# Mutating a minibinder against a Prevent-host-death family protein

The target was a Prevent-host-death family protein from Thiotrichaceae: MQAFSIRDLREKSGELSRESEAGNPSLITRRGKPLMMTVPFTQHLVENGIHVALAEQLYCEGHVTLGRAAKIADMSYAEFAEYLSALNIAVVDYPPEELEDELNVLAQ

The starting binder had 85 residues and three helices: HRAQIRLVESLLKEAATLLRQVMRATTDQEVIKDLGGRVMTRKKLFDAFLADPGLSDQEEKEALDVLEREVRKAIDALEAFLASQ

A model of the two together, with the target as the first chain:
């Protein structure tokens, strides 16, 4: 997640726009402190709402635990885990050769 | 909940064994990616569950029920593929 200062909104709006078009949220800072975030306006946001879209993104990027992400999504832990399970490929995408290594670890 | 944790662990090991059988039965990379993704997504969620210190007893029970059900779905998908070979 890329950070932009308040001043950057004026001078780097093209860069901010490209990050949003790529599906990436951005952090807006003032005086080096977090102030607000951008969330890309995507079909995923429209279909699932801002809380679910943000929670999923923050969890997948490693910024929050699964339980914290569930609270951000306004879901129970179980509901959020079930939601992520339905996304199979969107959460985990292993090349076959790496998959064999992971299976060896799992089998132990 | 300890017994159910052990059950989910054993189900994930069963899923891994079945996935190896799938990988020996086919070279179709889309099938391997799909079925592998189902197993590994559920493994990742189980590991995240184990690592989360902030759950109440009720939340743990509900999460484990979902995780057990989801791993069994992955096993069912693996078995269905193998039966079709």
């Amino acid at each position: 997640m890329q950070a932009f200062s308040i001043r950057d909104l004026r001078e780097k709006s093209g860069e901010l726009s490209r990050e949003s078009e790529a599906g990436n949220p951005s952090l807006i800072t003032r005086r080096g402190k977090p102030l607000m975030m951008t969330v890309p306006f995507t079909q995923h946001l429209v279909e699932n709402g801002i809380h679910v879209a943000l929670a999923e993104q923050l969890y997948c990027e490693g910024h929050v635990t699964l339980g914290r992400a569930a609270k951000i999504a306004d879901m129970s832990y179980a509901e959020f885990a079930e939601y992520l399970s339905a996304l199979n490929i969107a959460v985990v995408d292993y090349p076959p050769e790496e998959l064999e290594d992971e299976l060896n670890v799992l089998a132990q | 909940h300890r017994a159910q944790i052990r059950l989910v662990e054993s189900l994930l090991k069963e899923a891994a064994t079945l996935l190896r059988q799938v990988m020996r039965a086919t070279t179709d990379q889309e099938v391997i990616k799909d079925l592998g993704g189902r197993v590994m997504t559920r493994k990742k969620l189980f590991d995240a569950f184990l690592a989360d210190p902030g759950l109440s007893d009720q939340e743990e029970k509900e999460a484990l029920d979902v995780l057990e059900r989801e791993v069994r779905k992955a096993i069912d998908a693996l078995e269905a593929f193998l039966a079709s070979q």

The site had two main regions. Binder helix 1 and part of helix 2 lay against target L99, L103 and L106, a nonpolar strip bordered by E100, E102 and N104. The end of binder helix 2, the following loop and helix 3 covered target L66 and the stretch from Y77 to S85. Target N88 and D93 offered polar contacts to helix 2. All structures and binding outcomes here were computed, and none was measured.

## Step 1: E70G

E70G, in binder helix 3, gave a predicted loss. The glutamate had rested on target S85, close to the like charge of E82. Glycine removed that possible repulsion, but the binder could no longer be placed reliably. Losing the side chain and loosening the helix may both have mattered.

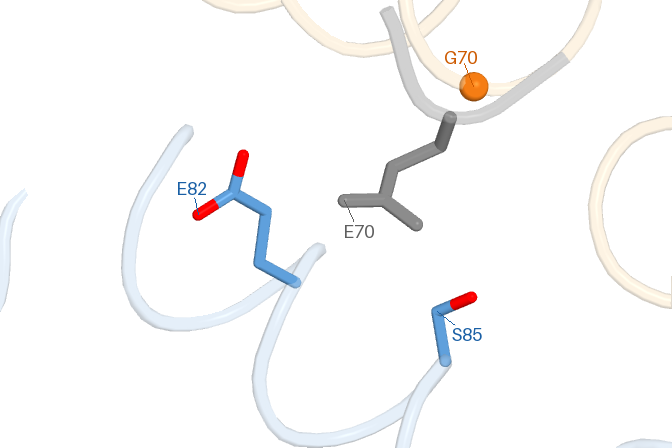
E70G near target E82 and S85, with the old side chain gray, the new residue orange and target residues blue. Each close-up shows one of several predicted models, with close polar atoms joined by dashes; the description keeps to bonds found in a majority of the models.

## Step 2: G36S

G36S, in helix 2, left computed binding about level and was not kept. Serine sat against target L99, which glycine had only grazed. However, binder L19 lost its contact with L99, and R20 lost its hydrogen bond to the target L103 backbone, perhaps cancelling any benefit.

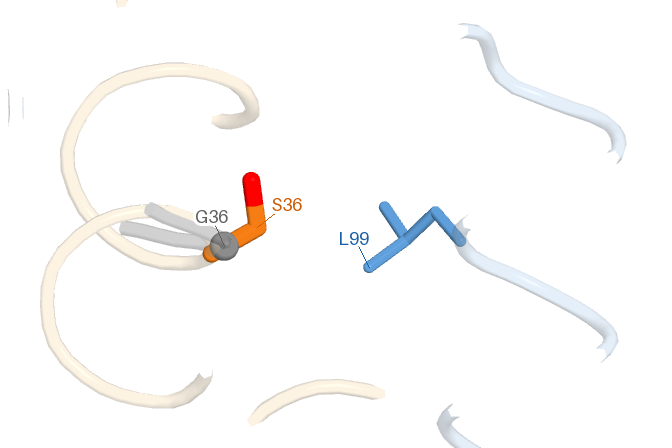
G36S beside target L99.

## Step 3: Q29M and L45Q

With Q29M and L45Q, both in helix 2, the design was less likely to bind, by the model. Binder Q29 had scarcely reached target P96, whereas L45 had nestled against L66, L84 and S85. No dependable bound arrangement remained. A polar amide in that largely nonpolar patch was the likelier cause, though neither mutation was tested alone.

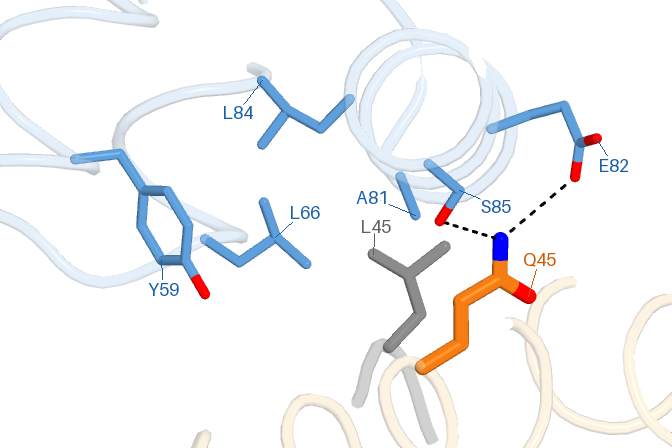
L45Q among target Y59, L66, A81, E82, L84 and S85.

## Step 4: R20N and L45Q

Pairing R20N in helix 1 with L45Q was predicted to impair binding. Binder R20 had lain along target L103 and hydrogen-bonded to its backbone and to N104. Asparagine has much less reach, and glutamine again replaced a nonpolar contact residue. The binder's placement became uncertain, and either mutation could have been responsible.

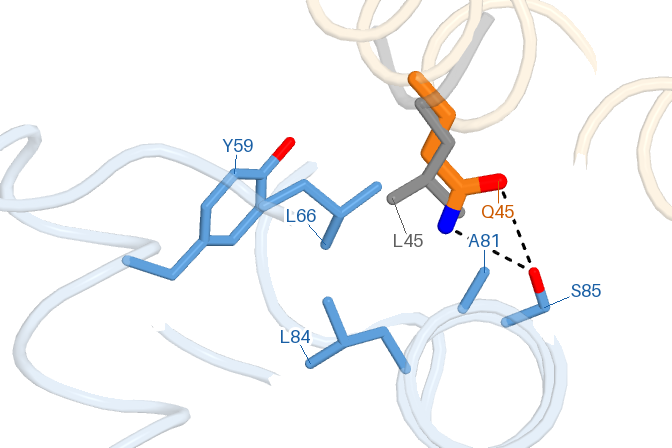
L45Q with target Y59, L66, A81, L84 and S85.

## Step 5: R20L

R20L brought a predicted gain and became the best design so far. Leucine gave up arginine's hydrogen bonds but fitted against target E100, L103 and N104. Nearby, binder K13 reached target Q108 and A16 reached A107, although L19 lost L99. Nonpolar packing around L103 seemed worth more than the hydrogen bonds, for which water competes at a protein surface.

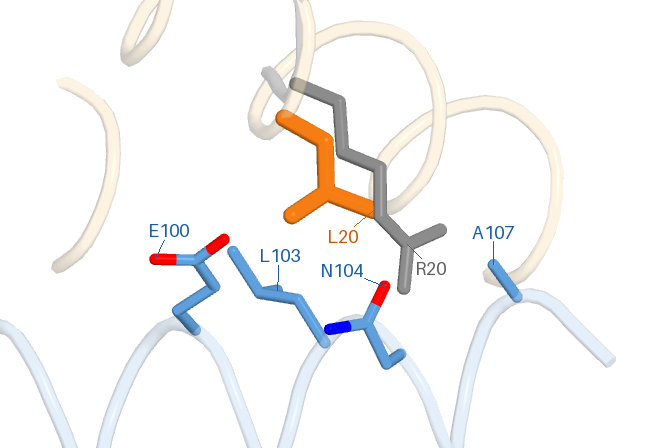
R20L facing target E100, L103, N104 and A107.

## Step 6: L20N and D34R

Computed binding went down with L20N and D34R. The first removed the leucine covering target L103, while the second reversed a helix 2 charge at the fringe of target N88. The model could not settle on a bound position. This fitted a nonpolar preference at binder position 20, but D34R may have contributed.

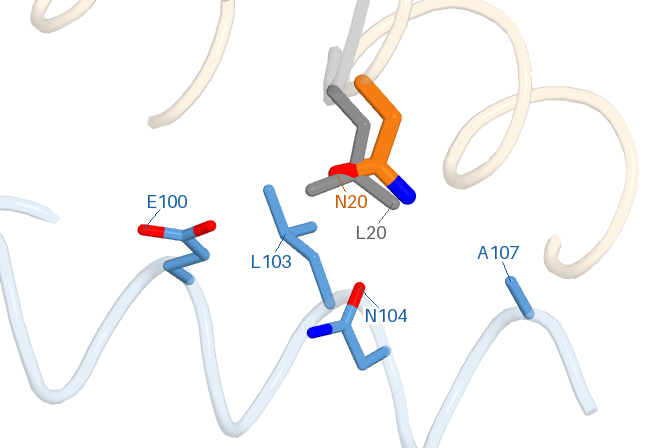
L20N opposite target E100, L103, N104 and A107.

## Step 7: E70K

E70K produced a predicted loss. Lysine kept the contact with target S85 and replaced the like-charge pairing with a salt bridge to E82. Binder K44 also gained a salt bridge to target D93, and L45 reached A81. These apparently favorable contacts did not explain the result.

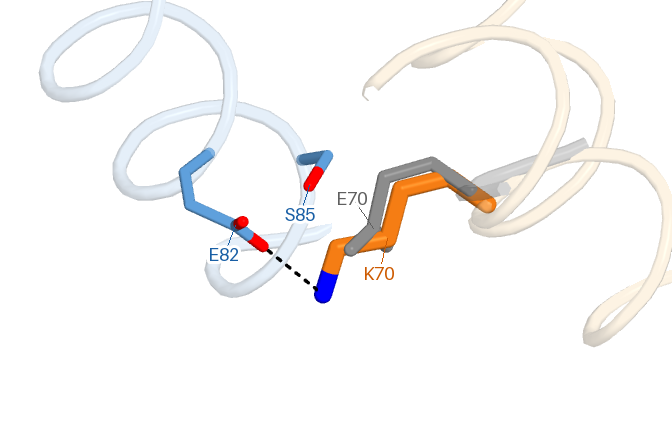
E70K next to target E82 and S85.

## Step 8: R38K and E70K

R38K together with E70K made binding less likely, by the model. In helix 2, R38 had brushed target N88, and its replacement made no lasting target contact. Binder K70 again paired with target E82, so in neither variant was that salt bridge enough to deliver a predicted gain.

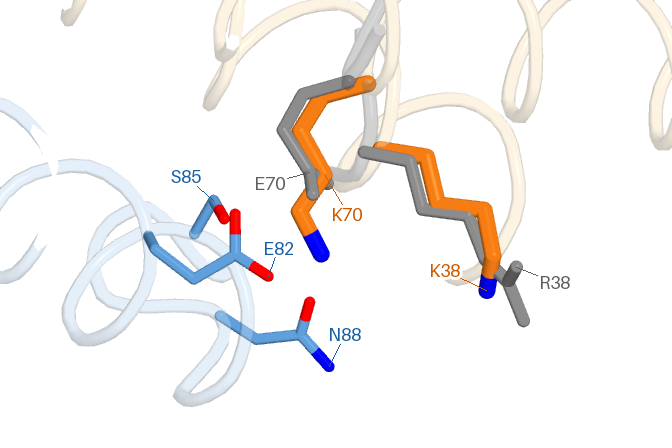
E70K and R38K with target E82, S85 and N88.

## Step 9: E70Q

E70Q lowered computed binding. Glutamine, similar in size to glutamate but neutral, only skimmed target E82 and S85. Binder R42 gained a hydrogen bond to S85, and E59 met target Y77. Since glycine, lysine and glutamine all fared worse, E70 may have served the binder's own structure in a way the interface contacts did not reveal.

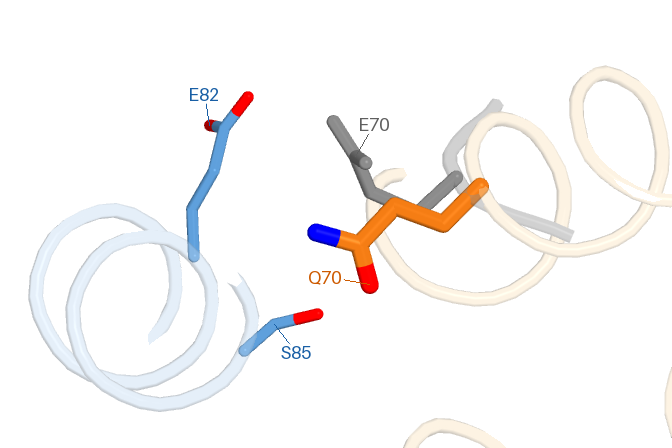
E70Q beside target E82 and S85.

## Step 10: K33W

K33W, in helix 2, made little difference to predicted binding and was set aside. Binder K33, initially paired with target D93, only grazed V91 in the best design so far. Tryptophan made fuller contact with V91, and binder K44 formed a salt bridge to D93. Extra bulk here apparently offered little.

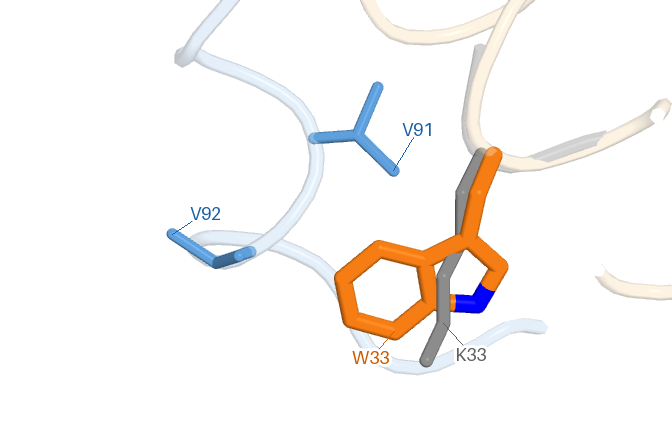
K33W near target V91 and V92.

## Step 11: L19M

L19M, in helix 1, was predicted to improve binding and was carried forward with R20L. Both side chains lay against target L103. The new contacts appeared in helix 2, where T41 and the backbones of D34 and R38 hydrogen-bonded to target N88. Flexible, unbranched methionine may have let the helices settle more favorably while preserving the nonpolar contact.

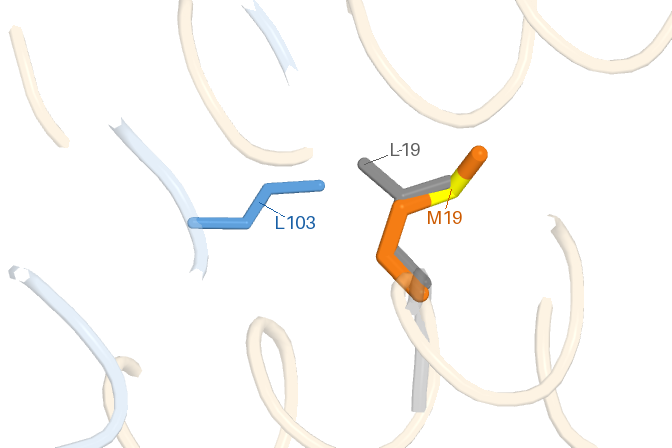
L19M against target L103.

## Step 12: R2L and D52E

Computed binding went up with R2L and D52E, and both joined the best design so far. Position 2, in helix 1, had no persistent target contact in either form. In the loop, E52 kept aspartate's hydrogen bond to the target G67 backbone and its contact with Y77. Binder K13 lost target A107, and L45 lost L66. Glutamate's extra methylene may have eased the hydrogen-bond geometry, but an effect of L2 on the binder itself was also possible.

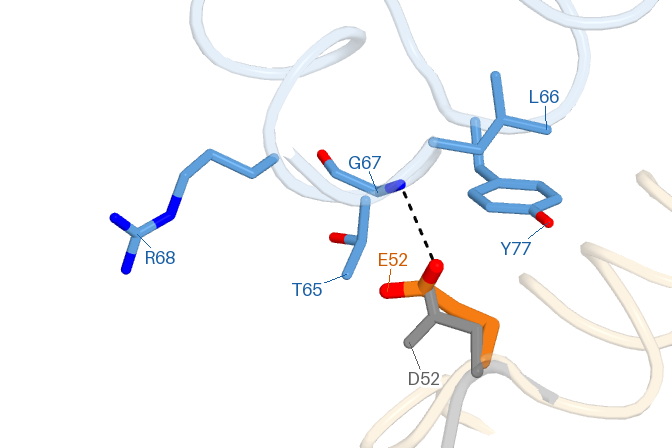
D52E among target T65, L66, G67, R68 and Y77.

## Step 13: A48P

A48P caused a large predicted loss. Alanine in helix 2 had sat against target L66, whereas proline made only glancing contact with Y77. Binder D34, R38 and T41 lost their earlier hydrogen bonds to target N88, although T41 found its backbone and other contacts formed. Proline lacks a backbone amide hydrogen and probably distorted the helix.

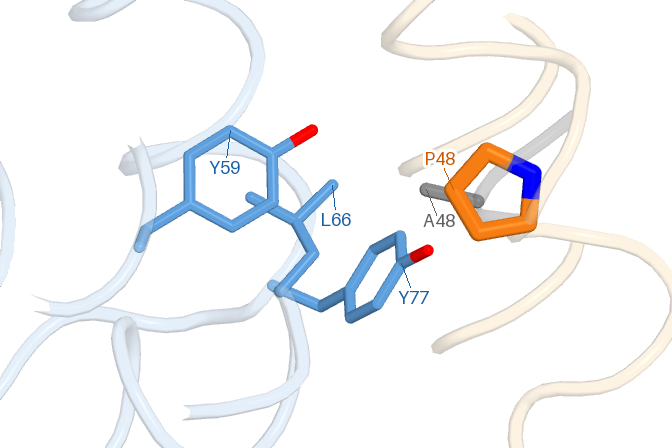
A48P with target Y59, L66 and Y77.

## Step 14: M23I and E70Y

The design with M23I and E70Y was far less likely to bind, by the model. M23 in helix 1 had spanned target L99 and E100, and E70 had touched S85. The variant had no reliable placement. Shorter, branched isoleucine may have fitted poorly, and tyrosine displaced a glutamate already sensitive to replacement, but their effects could not be separated.

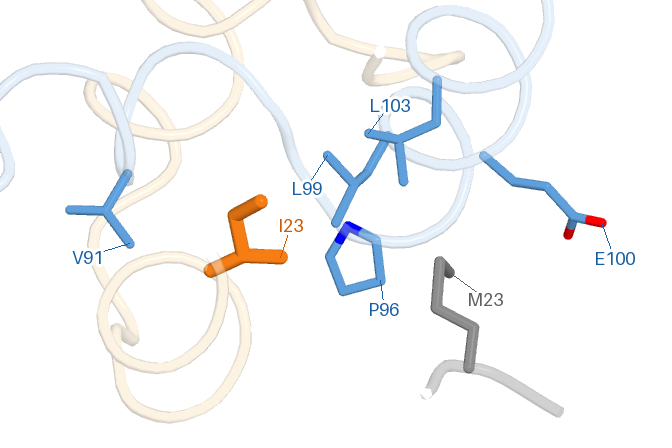
M23I, with the variant laid onto the earlier design's pose, near target V91, P96, L99, E100 and L103.

## Step 15: A16I and M40Y

Computed binding fell sharply with A16I and M40Y. In helix 1, isoleucine added target L103 to alanine's contacts with L106 and A107. In helix 2, tyrosine kept target Y94 but exchanged L99 for E102. Hydrogen bonds from binder D34 and R38 to target N88, and from T41 to the I89 backbone, disappeared. Despite new contacts for binder R42 and L45, one or both larger residues may have pushed helix 2 out of position.

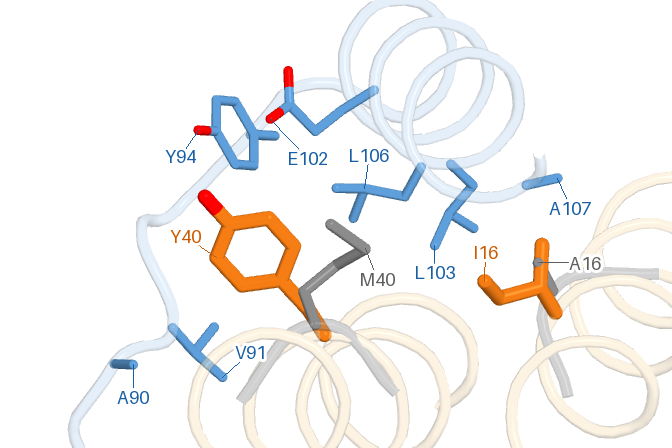
M40Y and A16I with target residues including Y94, E102, L103, L106 and A107.

## Step 16: K13R

K13R left predicted binding essentially unchanged, so lysine stayed. In helix 1, arginine retained the contact with target Q108 and added A107. The end of the target chain seemed to accept either long, positive side chain.

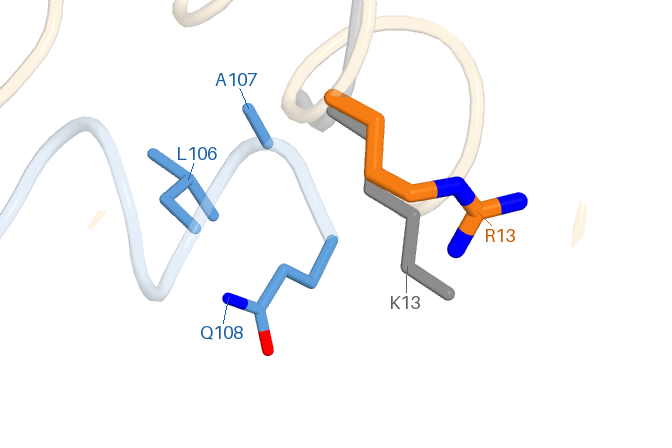
K13R beside target L106, A107 and Q108.

## Step 17: K33R

With K33R, computed binding held steady, and the mutation was not adopted. Lysine by now rested on target V91, while arginine only brushed V91 and N88. Taken with K33W, this suggested that close contact at binder position 33 mattered little.

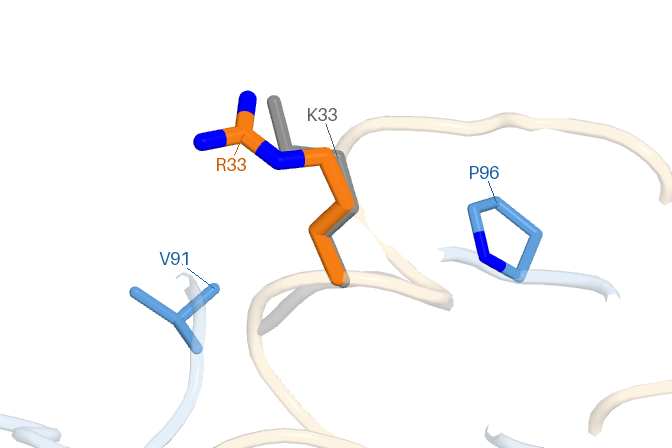
K33R near target V91 and P96.

## Step 18: G36S and E52F

G36S with E52F was predicted to impair binding severely. Serine again met target L99. Phenylalanine touched target G67 and Y77 but could not make glutamate's hydrogen bond to the G67 backbone. Binder M23 also lost target E100, and the D34 and R38 hydrogen bonds to N88 gave way to other contacts. Because G36S alone had been neutral, E52F was the likelier cause, although that test used an earlier design.

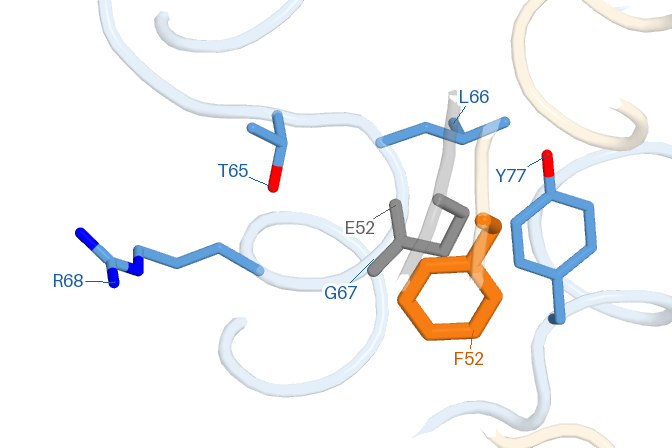
E52F among target T65, L66, G67, R68 and Y77.

## The resulting design

The best design overall carried R2L, L19M, R20L and D52E, a large predicted gain over the start: HLAQIRLVESLLKEAATLMLQVMRATTDQEVIKDLGGRVMTRKKLFDAFLAEPGLSDQEEKEALDVLEREVRKAIDALEAFLASQ

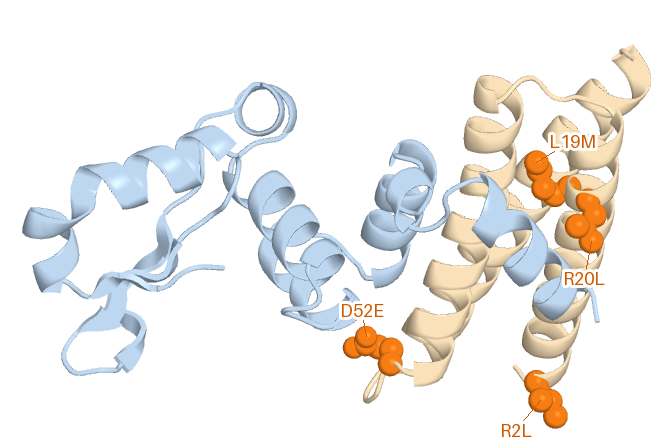
The whole final complex, with the target pale blue, the binder pale orange and side chains that differ from the start as orange spheres.

## What the target wanted from a binder

Along the target's leucine strip, the predictions favored nonpolar side chains. Binder L20 and M19, both against target L103, had the clearest support because each was tested alone. A16, M23 and M40 completed that surface, and the paired mutations that altered them gave large predicted losses.

Across the rest of the site, the favored binder hydrogen-bonded to target N88 through helix 2, placed nonpolar L45 against L84, and held small A48 against L66. An acidic side chain at binder position 52 reached the target G67 backbone, with glutamate preferred when accompanied by R2L. Position 70 did best as glutamate despite nearby target E82, while positions 13 and 33 tolerated the replacements tried.

The predictions argued against proline at binder position 48 and against removing or reversing the charge at 70. Less directly, since the evidence came from paired mutations, they also disfavored polar amides at 20 and 45, added bulk at 16 and 40, isoleucine at 23, and a side chain at 52 that could not hydrogen-bond.